Side-chain swaps in an antibody against a HicA family toxin

The target is a type II toxin-antitoxin system HicA family toxin from a Verrucomicrobiota bacterium: MRTLPEISGNALVTCLCRHWDYHLIKQIGHHVRLETVNPRFQRLTIPVREKVTVELLMLILKSVAAHKRVEINQLLETL

The starting antibody Fv, with its heavy and light chains each numbered sequentially: VH: EVQLLESGGGLVQPGGSLRLSCAASGFSISSYAMSWVRQAPGKGLEWVSAISGGGGSTYYADSVKGRFTISRDNSKNTLYLQMNSLRAEDTAVYYCAKASNTEGGLDFWGQGTLVTVSS VL: DIVMTQSPDSLAVSLGERATINCKSSQSKNSYFSAKLLFAWYQQKPGQPPKLLIYWASTRLSGVPDRFSGSGSGTDFTLTISSLQAEDVAVYYCQQEYNSIITFGQGTKVEIK

Computed backbone of the complex, before any changes:
Amino acid sequence: MRTLPEISGNALVTCLCRHWDYHLIKQIGHHVRLETVNPRFQRLTIPVREKVTVELLMLILKSVAAHKRVEINQLLETL
Amino acid sequence: EVQLLESGGGLVQPGGSLRLSCAASGFSISSYAMSWVRQAPGKGLEWVSAISGGGGSTYYADSVKGRFTISRDNSKNTLYLQMNSLRAEDTAVYYCAKASNTEGGLDFWGQGTLVTVSS
Amino acid sequence: DIVMTQSPDSLAVSLGERATINCKSSQSKNSYFSAKLLFAWYQQKPGQPPKLLIYWASTRLSGVPDRFSGSGSGTDFTLTISSLQAEDVAVYYCQQEYNSIITFGQGTKVEIK
């Protein structure tokens, strides 16, 4: 099992957009809204800070993995 | 070392077709978003097309949509640009470029291949 | 569609002096952080492919000298070369990405005065 990386919100958003077909829609305070239509519509809200907490990162990765029907390790390989 | 080498450019008549190739080494082409960017002689940069990492979603500039197709062959570690219905305004040096998954911008570029569309 | 407009088109600066290039995006957004995230600067020397300098508006790519700095937010962005050197003679391009579409500015030629 891979350990969770230390990652900034900017890097996480970049990866989701470049590799996982999310699109940055707008900013709401210190958060950005991402959307995807592949395989179906999903909306995410991600904090844009220096680091994302381990707890929040895991929640985001679980949501993405479930929606994209991939394993969390596949997501971790792209970060 | 990351390297990108474009090939397949040349002289072609209007209405003709060419397929450009971009051979990658030092990384797996399927792991990163890739772009084609062109530059007409004496002019600025114009983005042409991109293919996302992972899912392989494709995107095109309006000027080439319907005429150009981006693709990749993972077994050859090569990116392609199929160019059909070529026009004089497609004359340019065509670069392939790689994006990082976790950093912005296009962080590596090839040397380019010249496409000339002329009668 | 996004149009990226650089100013000036051409700039002549004495060695050791500051060069400043501006880039304005036609994208009218209240998404300050999102605009920075998708914004980059490139350098292209004669006869060479473009080279990434700055990403996320202000982050230097590894190996880029610290005399290059980027700043800006919203629709207005700036590249500054704090002390121009001979090897900095090039054309500079801004770039923004929106909805997976990449748009470059028209370029700014920097020369030694």

All structures and binding outcomes here are computed, not measured.

Light Ser34Arg + Leu37Tyr: keep or toss? Prediction: toss; binding worsens. Both positions lie in CDR-L1. Ser34 rests against target Leu24, while the arginine finds no lasting partner. The tyrosine retains leucine's contacts with target Asn10 and Leu24 but trades Val13 for Val32 and Val48. The starting antibody remains the working design.

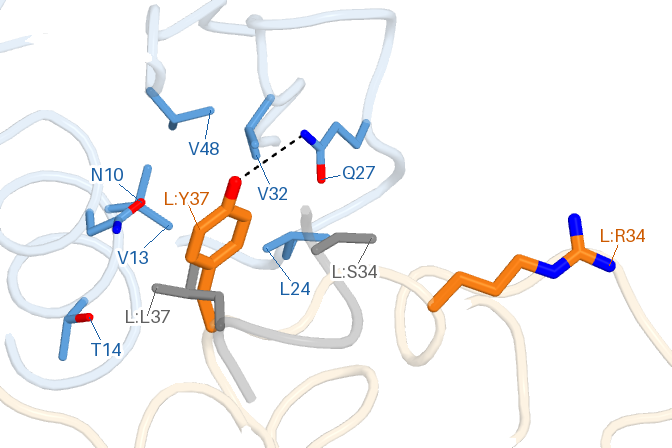
Light Leu37Tyr + Ser34Arg near target Asn10, Leu24, Val32 and Val48, with old side chains gray, new ones orange and target residues blue. The close-ups each come from a single predicted structure, whose polar contacts are dashed; the text counts only contacts that most of the models share.

How should heavy Ser100Arg + light Phe33Gly + light Leu37Ile compare with the working design? Prediction: binding is likely much impaired. The mutant cannot be placed reliably on the target, so its contacts are unknown. In the working design, the backbone of heavy Ser100 hydrogen-bonds to target Arg18, and light Phe33 lies against target Gln27 and Val48. Glycine removes that aromatic surface, one plausible cost among several.

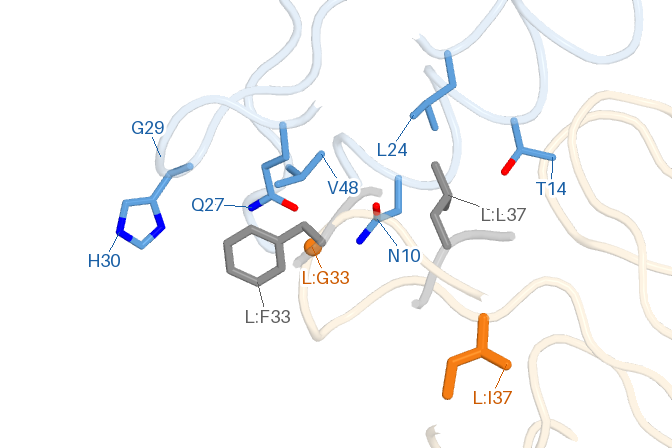
Light Phe33Gly + Leu37Ile near target Asn10, Leu24, Gln27 and Val48.

Does heavy Ser52His + heavy Asn101Val + light Ser31Glu strengthen or weaken binding? Prediction: it weakens it greatly, and no convincing complex emerges. All the replaced residues make hydrogen bonds: heavy Ser52 to target Asp21, heavy Asn101 through its backbone to target Cys15, and light Ser31 to the backbone of target Gln27. With separate loops changed together, no single swap can be blamed.

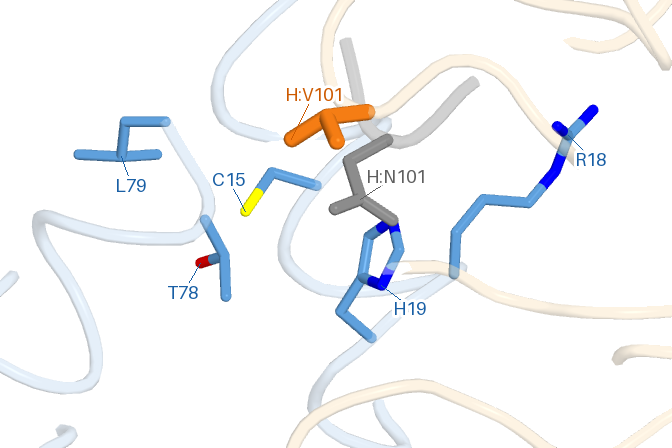
Heavy Asn101Val near target Cys15, Arg18, His19 and Thr78.

What happens to binding with heavy Gly55Ile + Gly104Asp? Prediction: it gets much weaker, leaving the binding geometry uncertain. Gly55 in CDR-H2 only grazes target His19 and Asp21, as Gly104 in CDR-H3 does target Arg18. An aspartate near an arginine might look attractive, but glycine permits tight turns that other residues resist, so loop shape may be what suffers.

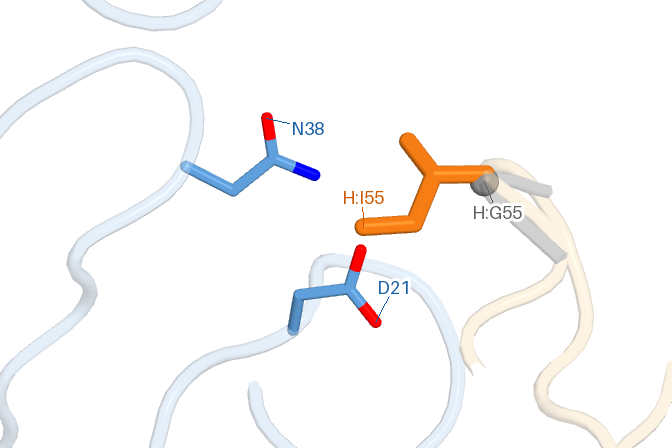
Heavy Gly55Ile, overlaid on the working design's pose, near target Asp21 and Asn38.

Is complex formation favored or disfavored by heavy Gly53Gln + heavy Tyr59Phe + light Tyr98Arg? Prediction: strongly disfavored, with no dependable structure to inspect. Before the swaps, heavy Gly53 bonds backbone to backbone with target Arg18, heavy Tyr59 leans on target His23, and light Tyr98 skims target Leu24 and Ile25. The close backbone approach at heavy 53 may leave little room for a side chain.

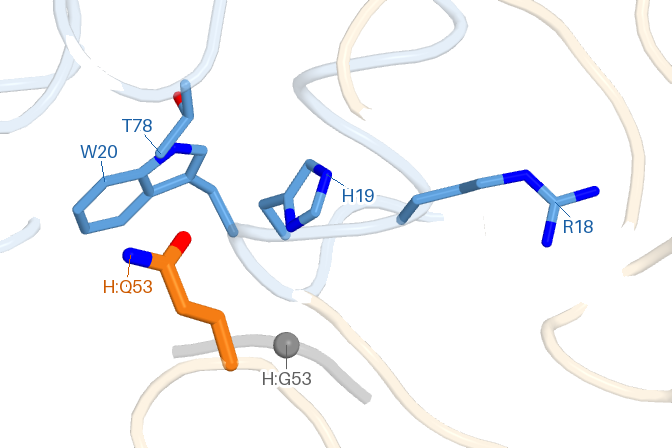
Heavy Gly53Gln near target Arg18, His19, Trp20 and Thr78.

Heavy Gly53Met + Ser57Asn + Gly104Ser: keep or toss? Prediction: toss; binding worsens sharply. The antibody again lacks a credible placement. This mutant replaces glycines beside target Arg18 along with Ser57, a CDR-H2 hydrogen-bond partner of target Asp21. Both glycines have been replaced in earlier losing mutants, which casts suspicion on them without separating their effects.

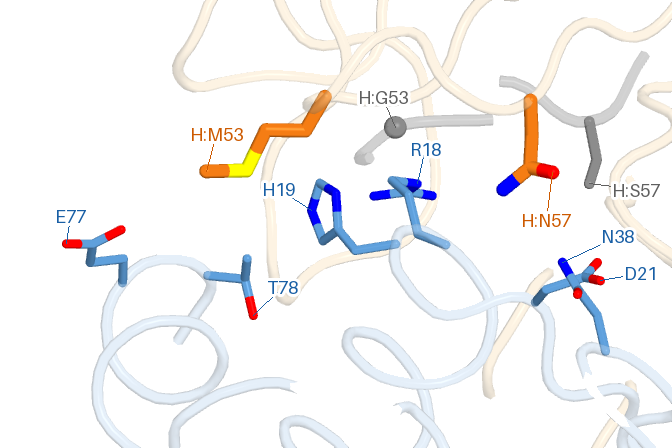
Heavy Gly53Met + Ser57Asn near target Arg18, His19, Asp21 and Asn38.

What is the expected outcome of heavy Gly53Glu + Gly105Asp? Prediction: binding is likely far poorer than the working design's. Gly53 bonds to the backbone of target Arg18, and Gly105 in CDR-H3 brushes the same residue. Acidic side chains could in principle pair with that arginine, but no trustworthy complex appears. Crowding or loop distortion may outweigh any charge attraction.

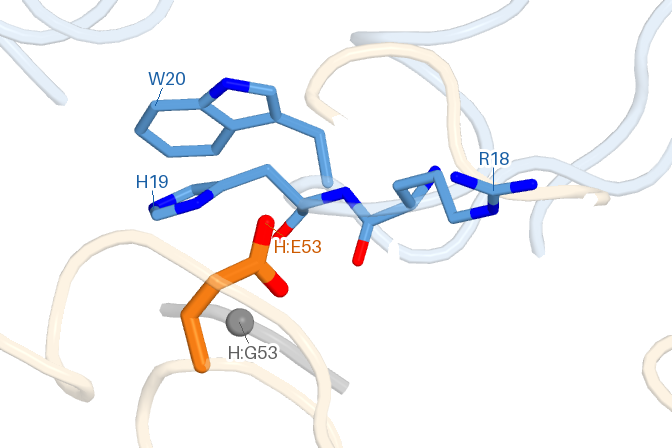
Heavy Gly53Glu, overlaid on the working design's pose, near target Arg18, His19 and Trp20.

Does heavy Gly55Ser + Asn101His strengthen or weaken binding? Prediction: neither; it stays about the same. Ser55 turns glycine's faint contacts with target His19 and Asp21 into hydrogen bonds. His101 trades the backbone bond to target Cys15 for bonds to His19, Glu77 and Leu79, and sits against Thr78. Meanwhile heavy Ser31, Gly53 and Gly54 lose their backbone bonds to the target. Gains and losses seem to cancel, and the working design stays.

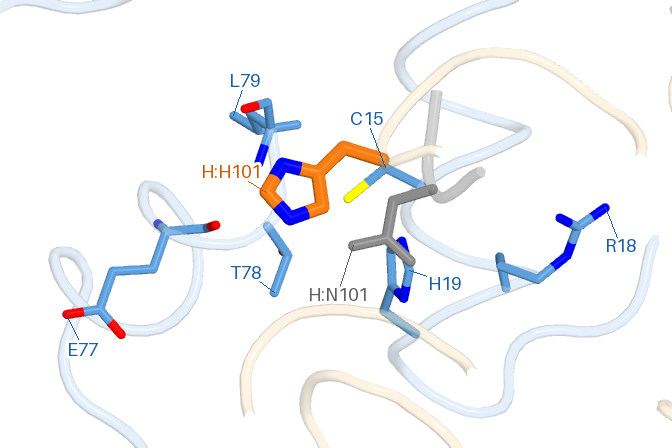
Heavy Asn101His near target Cys15, His19, Glu77, Thr78 and Leu79.

What happens to binding with heavy Gly54Leu + Ser57Gly + Glu103Tyr? Prediction: it falls steeply. In the working design, the backbones of Gly54 and Glu103 bond to target His19 and Arg18 respectively, and Ser57 bonds to target Asp21. The mutant's arrangement is unresolved, but losing the serine hydroxyl while adding bulk to CDR-H2 and CDR-H3 could disrupt this polar network.

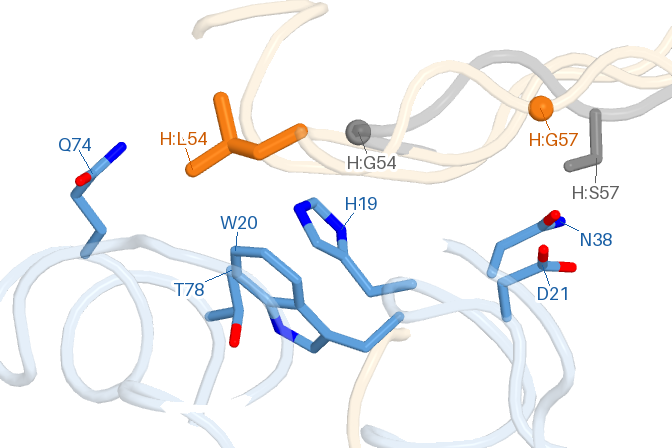
Heavy Gly54Leu + Ser57Gly near target His19, Trp20 and Asp21.

Is complex formation favored or disfavored by heavy Ser52Pro + Gly54Pro? Prediction: disfavored. Hydrogen bonds to target Asp21 and His19 give way to packing, with Pro52 against target His19 and Pro54 against target Trp20 and Thr78. Other hydrogen bonds form nearby, but heavy Ser31 and Gly53 lose their original ones. Rigid prolines may hold CDR-H2 in a less suitable shape.

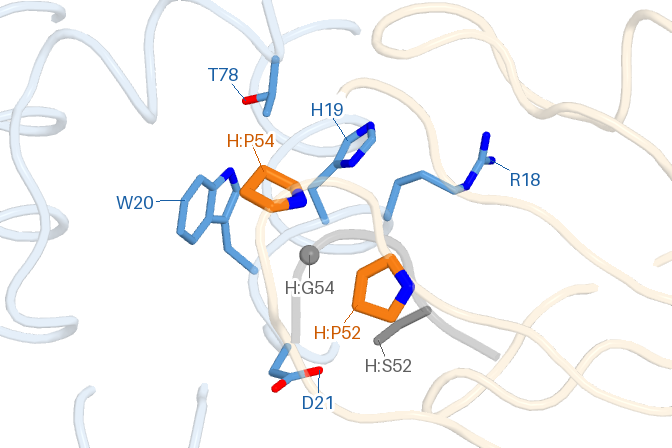
Heavy Ser52Pro + Gly54Pro near target His19, Trp20, Asp21 and Thr78.

Heavy Tyr59Phe + light Leu37Phe: keep or toss? Prediction: either; binding is essentially unaffected. Heavy 59 loses its hydroxyl and its steady contact with target His23. Light Phe37 still meets target Asn10 and Leu24, though no longer Val13. Those lost contacts appear dispensable here, but with nothing gained the swaps are left behind.

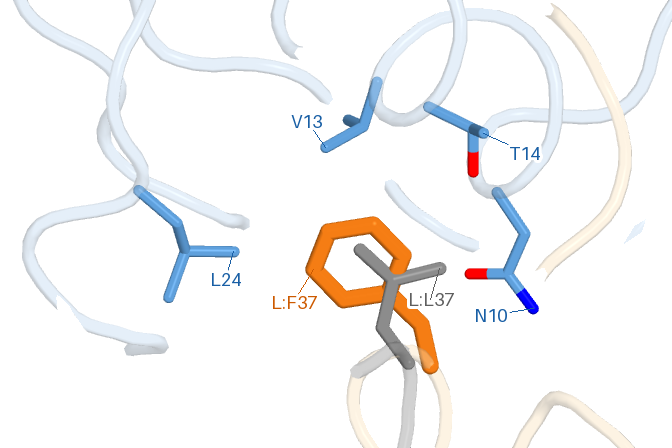
Light Leu37Phe near target Asn10, Val13, Thr14 and Leu24.

How should heavy Asn101Thr + light Phe33Tyr + light Asn99His compare with the working design? Prediction: binding is likely impaired. Light Tyr33 gains a hydrogen bond to target Asn10 and packs more widely, while light His99 stays marginal beside target His23. Heavy Thr101 bonds to target His19 in place of Cys15. The antibody also shifts, and heavy Ser31, Gly53 and Gly54 lose their backbone bonds, which may outweigh the local gains.

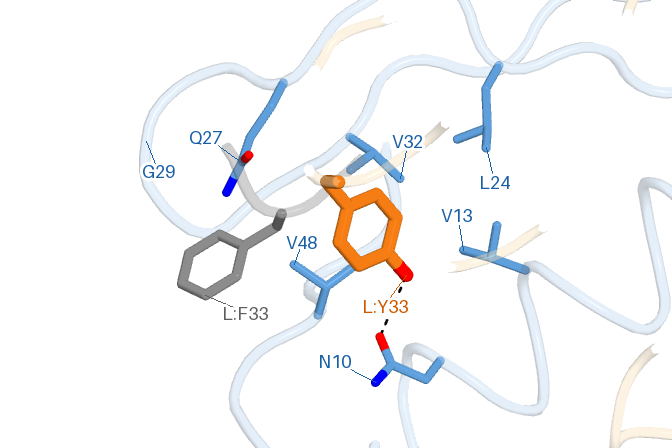
Light Phe33Tyr near target Asn10, Leu24, Gln27, Val32 and Val48.

Does heavy Gly105Tyr + light Leu37Ile strengthen or weaken binding? Prediction: it weakens it severely, with no reliable fit to the target. Tyrosine puts a large ring where glycine just reaches target Arg18. Isoleucine moves the branch point of a side chain that lies against target Asn10, Val13 and Leu24. Both positions are also changed in earlier heavy losses, so either could be responsible.

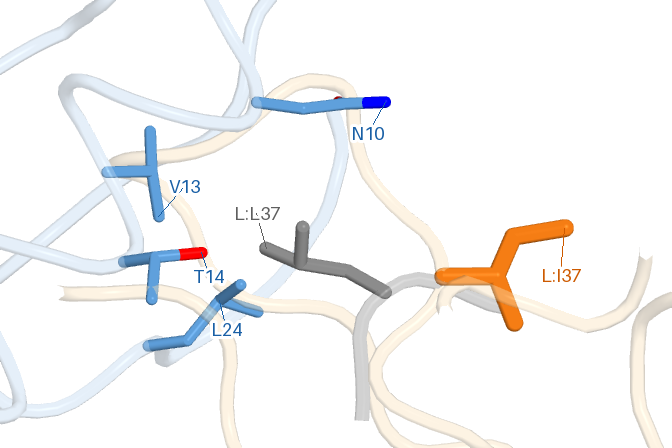
Light Leu37Ile, overlaid on the working design's pose, near target Asn10, Val13 and Leu24.

What happens to binding with light Ser31Arg + Tyr32Leu? Prediction: it improves, and this mutant becomes the working design. The contacts do not explain why. In CDR-L1, Arg31 gives up serine's hydrogen bond to the backbone of target Gln27 and finds no stable replacement. Leu32 grazes target Lys26 where tyrosine grazes Gln27, and neighboring light Phe33 stops packing against Gln27.

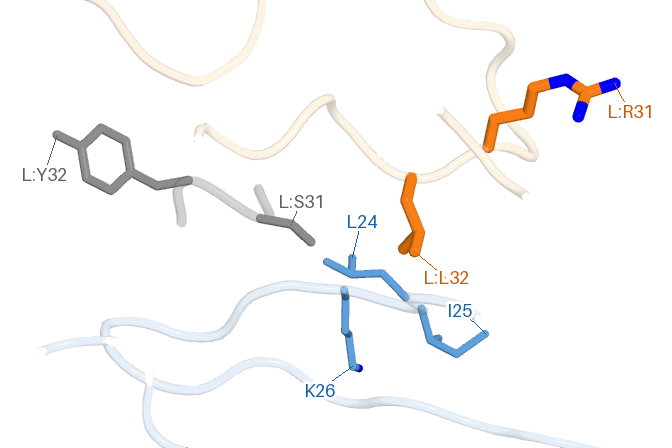
Light Ser31Arg + Tyr32Leu near target Leu24, Ile25 and Lys26, with the previous binder overlaid on the new pose.

Is complex formation favored or disfavored by heavy Ser31Thr + Gly54Gln? Prediction: disfavored, so both swaps are dropped. Position 31 in CDR-H1 has only a glancing contact with target His19, whether serine or threonine. Gln54 settles against target His19 and Trp20, making more contact than glycine does. As with leucine and proline here, lost backbone freedom is a possible cost.

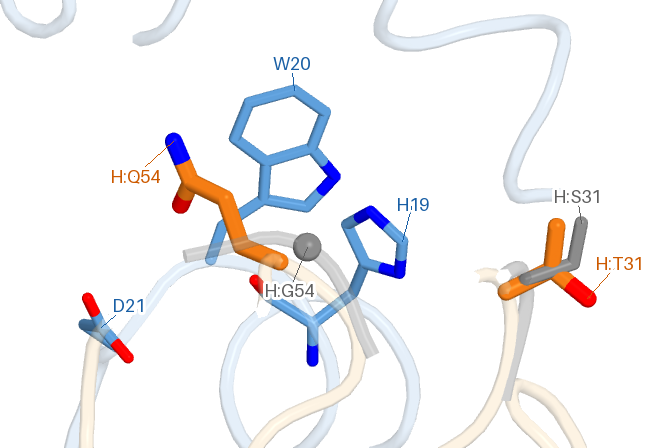
Heavy Ser31Thr + Gly54Gln near target His19, Trp20 and Asp21.

Heavy Ser52Lys + light Phe39Leu: keep or toss? Prediction: keep; binding improves. In the current working design, heavy Ser52 only just reaches target Arg18 and Asp21. The longer, positively charged lysine forms a salt bridge with Asp21 and hydrogen-bonds to the backbone of target Cys17 and Tyr22. Heavy Tyr59 gains a bond to Asp21 too. Light 39 has no lasting target contact before or after, so lysine is the likelier contributor, though it is not tested alone. Both swaps carry forward.

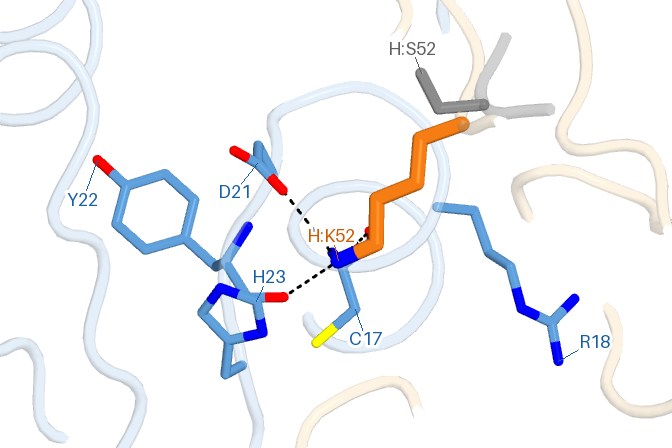
Heavy Ser52Lys near target Cys17, Arg18, Asp21 and Tyr22.

What is the expected outcome of light Leu32Ile + Asn99Ile? Prediction: binding is likely comparable to the working design's. Ile32 loses leucine's faint contact with target Ile25 and Lys26. In CDR-L3, Ile99 presses against target His23, which asparagine only brushes, but light Tyr98 loses its packing with target Ile25. These small exchanges seem to balance, and neither swap is retained.

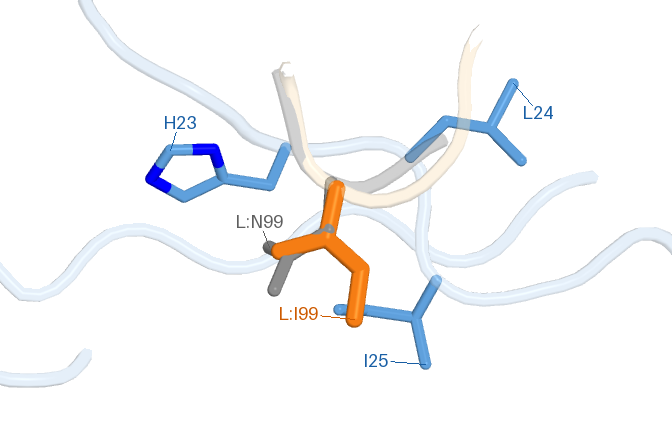
Light Asn99Ile near target His23, Leu24 and Ile25.

Does heavy Ala33Phe + light Ala35Ile + light Thr59Asn strengthen or weaken binding? Prediction: it strengthens it, and all three swaps stay. Heavy Phe33 in CDR-H1 meets target Arg18 as alanine does, but offers an aromatic face, generally a good partner for arginine's flat, charged group. Heavy Lys52 now rests against Arg18 too, and heavy Asn101 and Thr102 gain packing with target Cys15 and Ala11. Neither new light residue holds a steady target contact, which points toward the phenylalanine without isolating it.

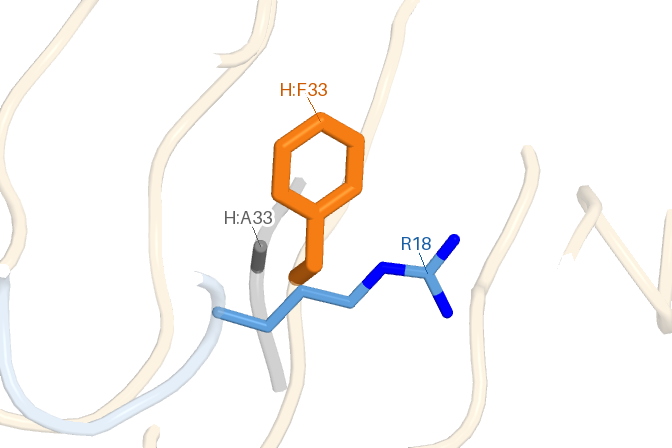
Heavy Ala33Phe beside target Arg18.

This mutant is the best design overall and is predicted to bind far better than the start. It carries heavy Ala33Phe + Ser52Lys and light Ser31Arg + Tyr32Leu + Ala35Ile + Phe39Leu + Thr59Asn.

Its sequence is: VH: EVQLLESGGGLVQPGGSLRLSCAASGFSISSYFMSWVRQAPGKGLEWVSAIKGGGGSTYYADSVKGRFTISRDNSKNTLYLQMNSLRAEDTAVYYCAKASNTEGGLDFWGQGTLVTVSS VL: DIVMTQSPDSLAVSLGERATINCKSSQSKNRLFSIKLLLAWYQQKPGQPPKLLIYWASNRLSGVPDRFSGSGSGTDFTLTISSLQAEDVAVYYCQQEYNSIITFGQGTKVEIK

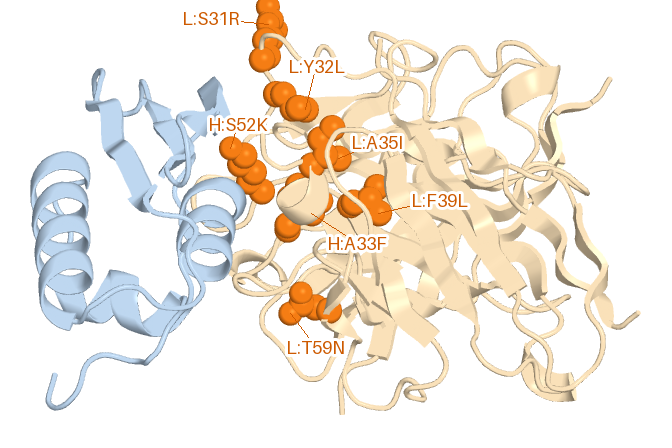
The final complex, with the target pale blue, the binder pale orange and side chains that differ from the start as orange spheres.

For this target, the predictions favor a binder built around the helix residue Arg18. Heavy Phe33, Lys52 and Ala99 pack around it, the backbones of heavy Gly53, Ser100 and Glu103 hydrogen-bond to it, and light Glu97 supplies a salt bridge. That suggests an aromatic ring at heavy 33 and an acid at light 97. Nearby target Asp21 suits a long, positive side chain at heavy 52 and a small hydroxyl at heavy 57.

The light chain covers the adjacent surface mostly with aromatic and aliphatic side chains. Its Phe33, Leu38 and Tyr98 gather on the target's strand residue Leu24, whose backbone bonds to light Asn99, while light Leu37 and Trp56 cover target Asn10.

The predictions argue against replacing heavy Gly53, Gly54, Gly104 or Gly105, and against isoleucine at light 37. Every mutant with one of those swaps fares worse, although each also carries other changes. Extra contacts alone are a poor guide: the favored designs keep these glycines and add chemically matched side chains around them.